The target is the bacterial YagA protein: MAIQSLQFRNGSVSLGDVFVSSWGYEQTNTYFYQVIALRGKKTAVLRRIAAQQVKADSAMSGELKPVLNDFKGEPVTRRICENHEHPSVSIDEYEQAYKTDPNESHFYSTGADRLLRPARGV

The starting antibody Fv, its residues marked VH or VL and numbered sequentially along each chain: VH: QVQLVQSGAEVKKPGASVKVSCKASGYDLDNDWFHWVRQAPGQGLEWMGRILFNDGETKYAPRLQDRVTMTRDTSTSTVYMELSSLRSEDTAVYYCARLDPGKPDYWGQGTTVTVSS VL: DVVMTQSPLSLPVTLGQPASISCKSSQSLVDEDGNTRLNWFQQRPGQSPRRLIYWASKRDSGVPDRFSGSGSGTDFTLKISRVEAEDVGVYYCMQWIQFPYTFGQGTRLEIK

The predicted pose of the binder on its target:
């Protein structure tokens, strides 16, 4: 029987849940990932999903929401970290992703604009 | 304070294996990536590979891939690097390091491995 | 493999004077999102390496502001505005755009 949900100290992780990452030096890159499978007691399989712009703040910034089930790229298998405010995974050494509400919008920016705000965390 | 403490110096013969440990203390390692970097006497730095502590995913330098294995033990907060079929050119100081961008870097003190007949 | 070429390999400098170290890569270090995946490291005599700069130009916390990194694409520079005695050591650039990660040969900085 396929695992539908896992419980952690910092929340649950279910099939179809969305994770968001925010990273970069002079820009804010915002990527979304969707849980496509759960394994064992602590492991999720995630795939990147498309983002849609829902607001343009400037030519170089705005807000994004995830586009569920619009998969991009290959799956990544990760053990869920339960030591932060929300369930999280490490995508790569520069990119951590945390569970988010799929209806929440997230800041993005391109280029080196000193007035741009970083994406809000949880 | 965060520290990476490596195992002691090793003297090995050609064809043997060595396993170097790197123990972290002072914080939780779950989402940390650890690198192994070596330095032959009087030479520069060579990246050997990396491991994600939480789930053990690894990536190795291709020229070492057949001989290197990196593992971790979550219960002891320790990462390991094992190099097999040792040759004289494997004589080096071996470093473990955490290099995540945007966080402080940490380095072990280095472990000298000497391969001689 | 991406080849990283440093110059000079040996750099004698008078205390208080500027120093400049070049690093060239055999291919662009700019990723899909426009980030430049280059680090600079310092290794003082008898010590483990220490990261000074990441993302080509971002100084690590606790690194003196006399150190600065610049460059994009394939040509990079580490500058020390006023060399101090504690700056003696070997400096390495490292690319992390693709595996395996590779270092330059190192530049040995000495006080004249």

All structures here are computed, and the outcomes come from scoring their interfaces rather than from measurement.

VH L52 rests against target R78 and S90, and VL K58 against target Y25. What does VH L52D + VL K58M do?

Prediction: It ranks far below the starting design, which remains the parent. No reliable binding pose emerges. Lost nonpolar packing at VH 52 may matter, but either mutation could be responsible.

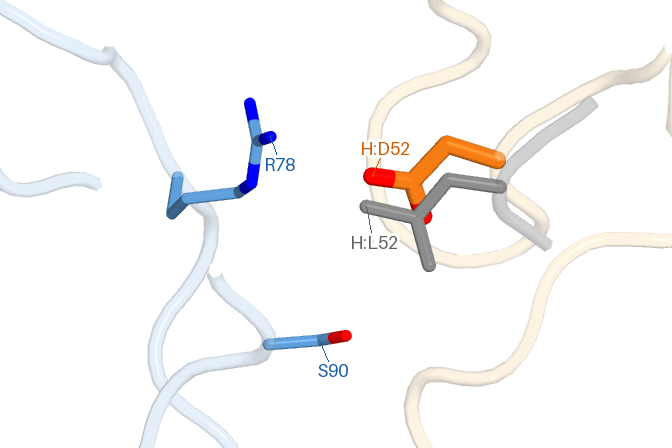
VH L52D laid onto the parent's pose, with the old side chain gray, the new one orange and target R78 and S90 blue. These views use one predicted model apiece and draw its polar contacts as dashes; the discussion ignores those that don't recur across predictions.

VH D28 hydrogen-bonds to target N83, while VH P101 lies against target E93 and Y94. How does VH D28S + VH P101D fare?

Prediction: It comes out far behind, with no dependable pose. A new carboxylate beside target E93 could be repelled, though the two mutations are not separated.

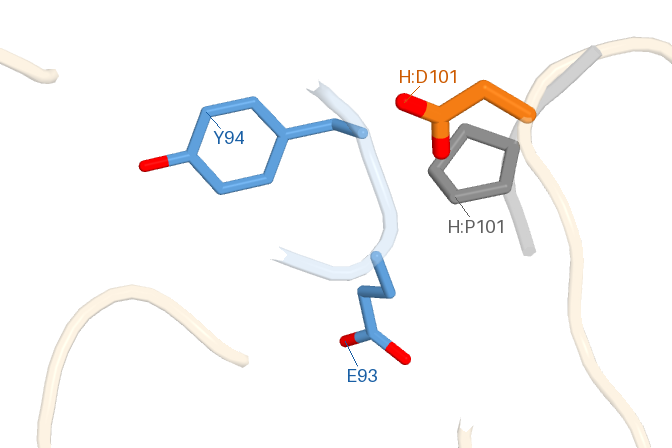
VH P101D laid onto the parent's pose, with target E93 and Y94.

VH N31 touches target S90 and hydrogen-bonds to Q96; VL I97 makes no lasting target contact. What follows from VH N31M + VL I97V?

Prediction: The variant ranks higher and becomes the parent. VH M31 spreads across target C81, H84, S88, V89, S90 and Q96. VH D55 gains contacts with target R78 and the R79 backbone, while VH N54 loses its packing against R79. The flexible, nonpolar methionine probably fits this patch well, although VL I97V may contribute.

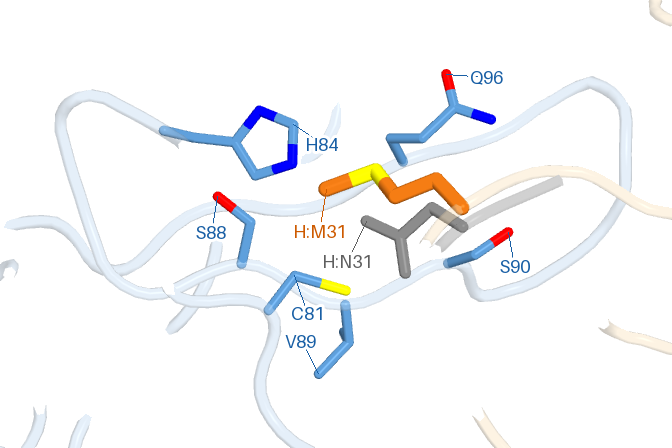
VH N31M among target C81, H84, S88, V89, S90 and Q96.

With VH M31 covering that patch around target V89 and S90, how does VH M31I compare?

Prediction: Modelled affinity falls sharply, and the antibody cannot be placed with confidence. Isoleucine is also nonpolar, so its shorter, branched shape is the likely difficulty.

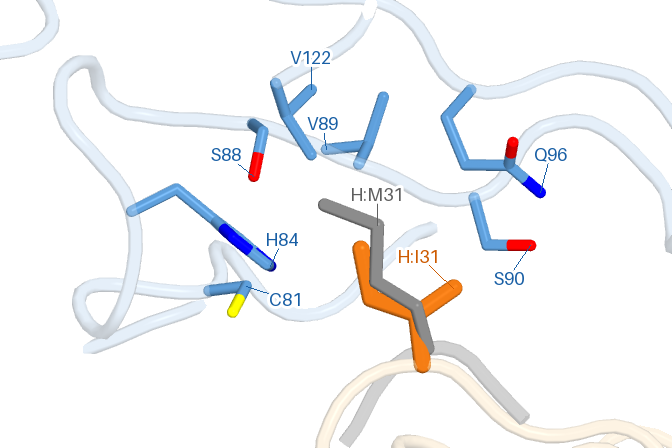
VH M31I with target C81, H84, S88, V89, S90 and Q96.

VH W33 hydrogen-bonds to target S90 and leans on D92 and E93; VH H35 hydrogen-bonds to target E93. What happens with VH W33T + VH H35N?

Prediction: It scores far below the parent and finds no convincing pose. The smaller side chains probably cannot reach what the two rings did.

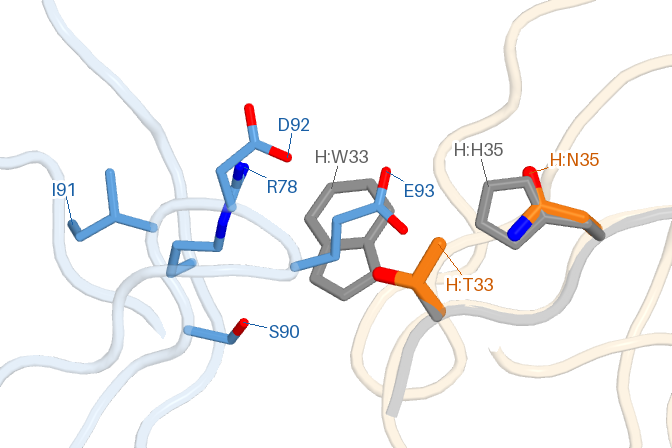
VH W33T + VH H35N laid onto the parent's pose, near target S90, D92 and E93.

VH N54 hydrogen-bonds to the backbone of target R79. Where does VH N54Q rank?

Prediction: About level, so the parent stays. Glutamine sits against target R79 and C81, perhaps making up in packing for the missing hydrogen bond.

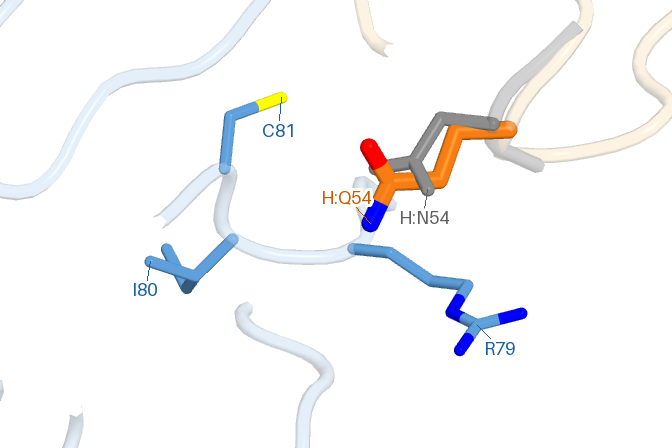
VH N54Q beside target R79, I80 and C81.

VH M31 contacts target C81, H84, S88, V89, S90 and Q96. What does VH M31Y do there?

Prediction: It ranks much lower. Tyrosine hydrogen-bonds to target S88 but leaves V89. VH D55, VL K58 and VL Y101 also lose contacts with target R78, Y25 and E93, respectively, suggesting that the rigid ring shifts the wider interface.

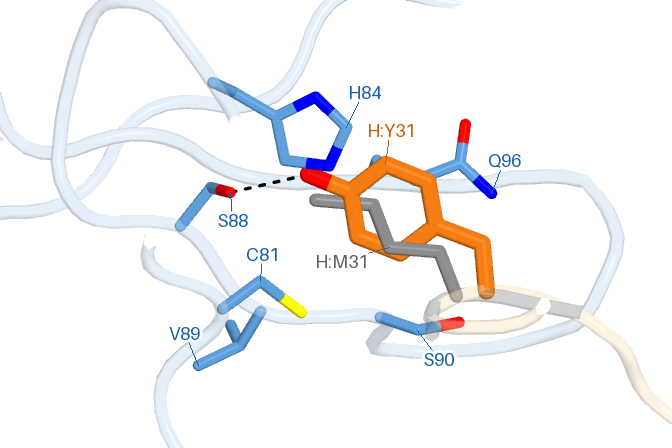
VH M31Y among target C81, H84, S88, V89, S90 and Q96.

VH W33 meets target S90, D92 and E93, and VL N35 hydrogen-bonds to target Q27. How does VH W33V + VL N35L score?

Prediction: Far below the parent, without a trustworthy pose. Neither new side chain can hydrogen-bond. Both variants lacking the tryptophan fare badly, which suggests it matters, but each carries a second mutation.

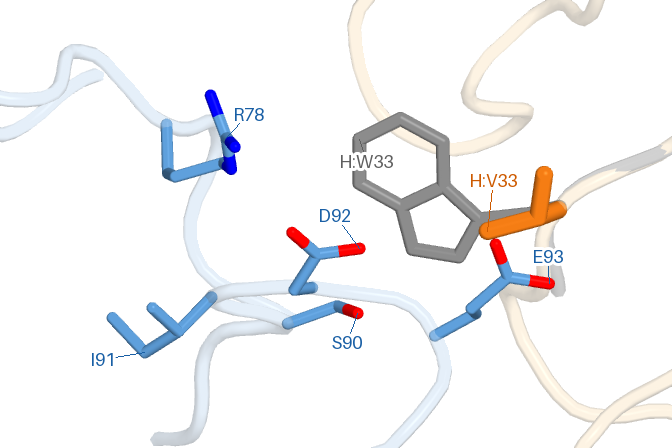
VH W33V laid onto the parent's pose, near target S90, D92 and E93.

VL E32 has no persistent contact with the target. What is the effect of VL E32W?

Prediction: Computed affinity drops steeply, and the pose becomes uncertain. The parent's contacts do not explain this; the bulky ring might disturb the loop that holds VL D33 against the target.

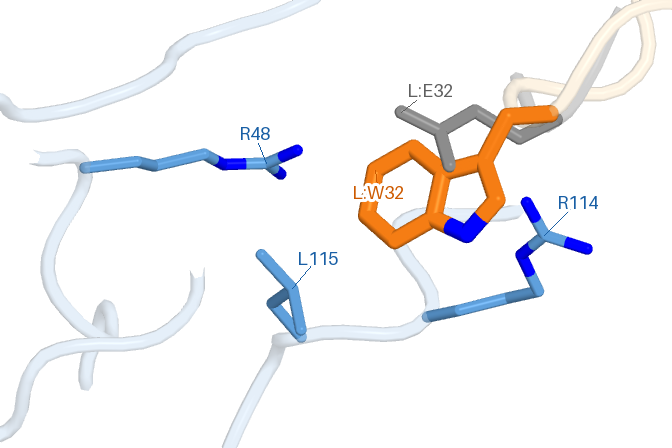
VL E32W with target R48, R114 and L115.

VH N54 bonds to the target's R79 backbone, and VH D100 presses against the like-charged target E93. What comes of VH N54D + VH D100F?

Prediction: The pair lands far behind. VH F100 contacts target E93, Y94 and Q96, VH D54 still engages target R79, and VH D30 gains a hydrogen bond to target N83. However, VH D55 loses its packing against target R78 and R79, as does VH P101 against target E93. These losses may outweigh the gains, with neither mutation singled out.

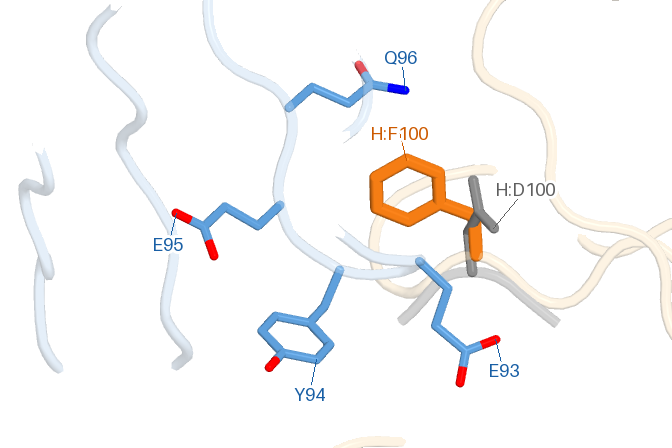
VH D100F beside target E93, Y94, E95 and Q96.

VL D33 lies against target W23 and Y31, hydrogen-bonding to the latter. How does VL D33N compare?

Prediction: Expected affinity rises, and this variant is the new parent. Asparagine keeps the target W23 contact and Y31 bond, touches N29 and makes a backbone hydrogen bond to Q27. Aspartate makes those same contacts in the starting design, so the likelier benefit is removing a charge from a partly aromatic patch.

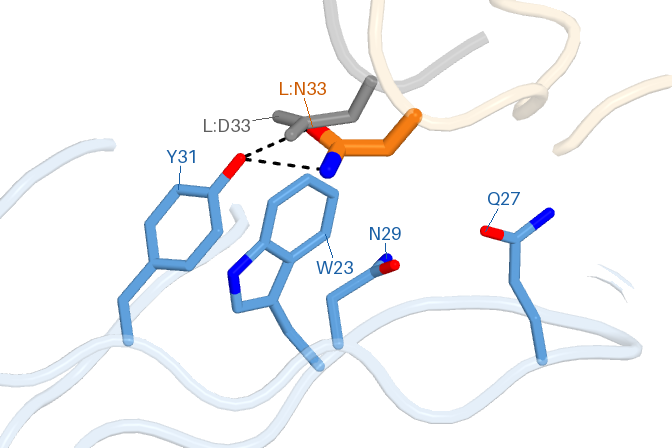
VL D33N with target W23, Q27, N29 and Y31.

VH N54 now holds target R79 through both packing and hydrogen bonding. What does VH N54D do alone?

Prediction: It scores far below the parent. Aspartate still touches target R79, but without hydrogen bonds, and VH M31 loses a backbone bond to target S90. An acid near arginine looks attractive, yet this position seems to prefer a neutral amide, which can donate a hydrogen bond.

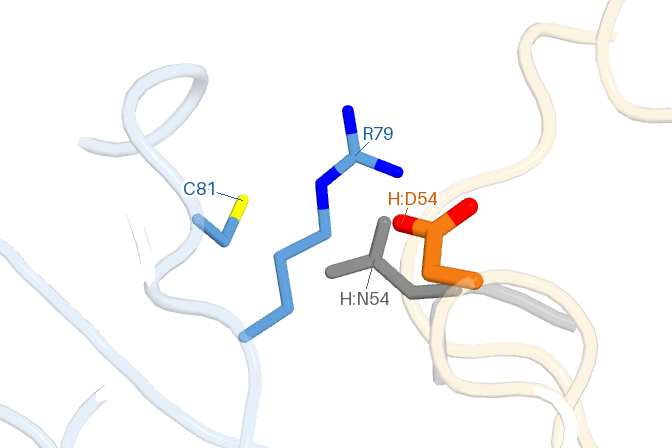
VH N54D beside target R79 and C81.

VH D100 sits against the acidic target E93, and VH P101 against target E93 and Y94. Where does VH D100N + VH P101A rank?

Prediction: It comes out ahead and takes over as parent. VH N100 still touches target E93, now without charge repulsion. VH A101 keeps the target Y94 contact and forms a backbone-to-backbone hydrogen bond with E93, plausibly through the NH that proline lacks. Either mutation, or both, may account for the gain.

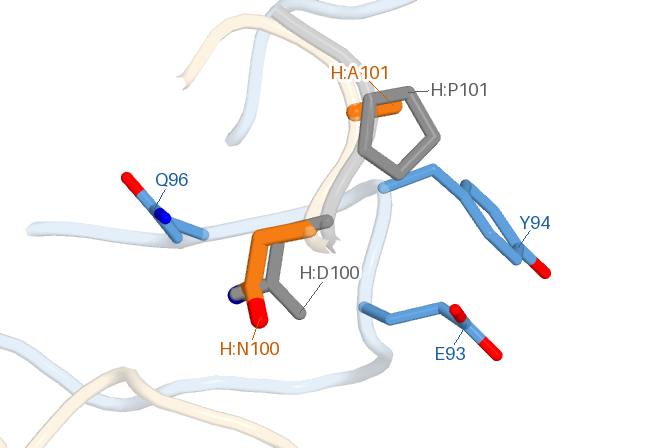
VH D100N + VH P101A with target E93, Y94 and Q96.

VL G34 only grazes target Q27. How does VL G34V fare?

Prediction: The ranking is essentially unchanged, and the parent is kept. Valine also just brushes target Q27, so its added bulk apparently finds little to engage.

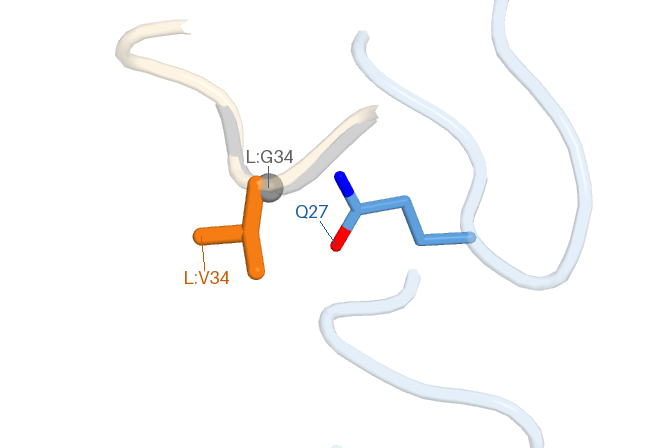
VL G34V near target Q27.

VH M31 spans the patch around target V89, while VH K103 scarcely reaches target Q96. What results from VH M31N + VH K103L?

Prediction: It ranks lower. VH N31 hydrogen-bonds to target S88, S90 and Q96, and VH D55 gains a salt bridge to target R78. But VH 31 no longer touches target H84, VH D30 loses its bond to that histidine, and VL and VH offer no replacement from VH L103, which has no stable target contact. Methionine's packing seems worth more than the added polar bonds, though VH K103L may share the cost.

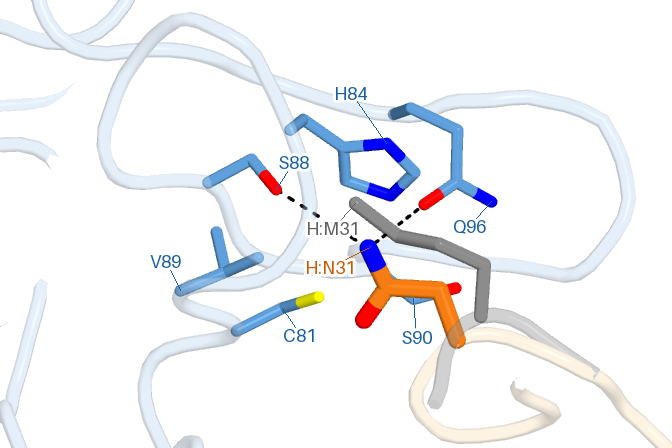
VH M31N among target C81, H84, S88, V89, S90 and Q96.

VH D55 rests on target R78 and R79 and hydrogen-bonds to the R79 backbone. What does VH D55W do?

Prediction: It roughly ties with the parent and is not carried forward. Tryptophan instead meets target T43 and T77 and bonds to the T77 backbone, apparently an even trade.

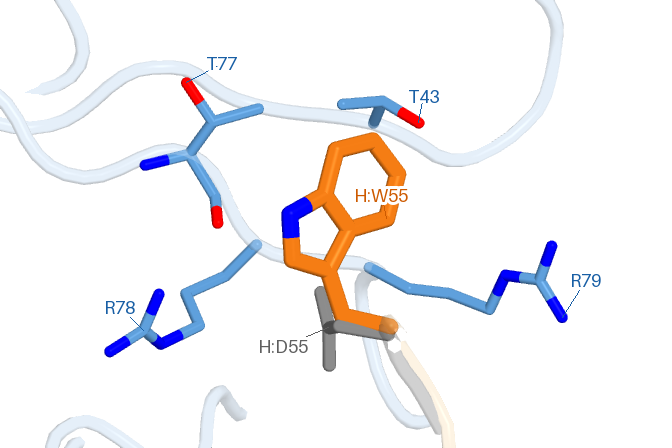
VH D55W with target T43, T77, R78 and R79.

The best design carries VH N31M + VH D100N + VH P101A + VL D33N + VL I97V. It ranks far above the start and has a confidently predicted interface: VH: QVQLVQSGAEVKKPGASVKVSCKASGYDLDMDWFHWVRQAPGQGLEWMGRILFNDGETKYAPRLQDRVTMTRDTSTSTVYMELSSLRSEDTAVYYCARLNAGKPDYWGQGTTVTVSS VL: DVVMTQSPLSLPVTLGQPASISCKSSQSLVDENGNTRLNWFQQRPGQSPRRLIYWASKRDSGVPDRFSGSGSGTDFTLKISRVEAEDVGVYYCMQWVQFPYTFGQGTRLEIK

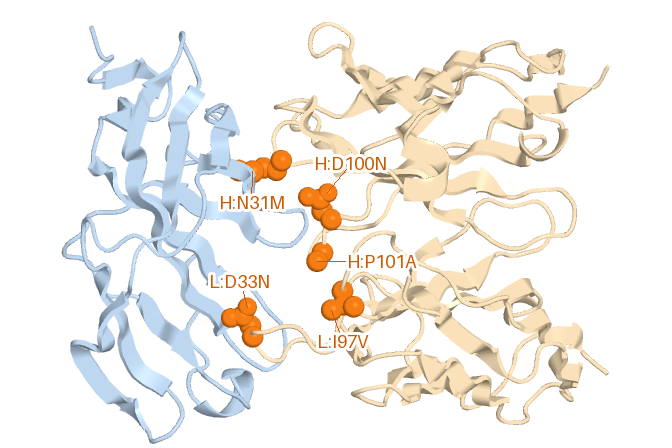
The final complex, with the target pale blue, the antibody pale orange and the side chains that differ from the start as orange spheres.

Against YagA, the predictions favor a flexible, unbranched, nonpolar side chain at VH 31, where methionine covers target C81, H84, S88 to S90 and Q96. They favor neutral amides over aspartate at VH 54, beside target R79, and at VL 33, beside target W23 and Y31. Next to target E93 they prefer VH N100 with VH A101, a pairing that removes a charge and frees a backbone NH.

The modelled interface also relies on VH W33, VH H35, VH R50 and VL Y101 around target D92 and E93, supplying rings, hydrogen bonds and positive charge. VL R37, VL W55 and VL W96 surround target Y94, while VH L52 and VH E57 meet target R78. None of these is tested alone.

VH 55 and VL 34 tolerate the larger residues tried. The predictions argue against isoleucine or tyrosine at VH 31 and tryptophan at VL 32 and, less certainly, against acids at VH 52 or VH 101 and small replacements for VH W33.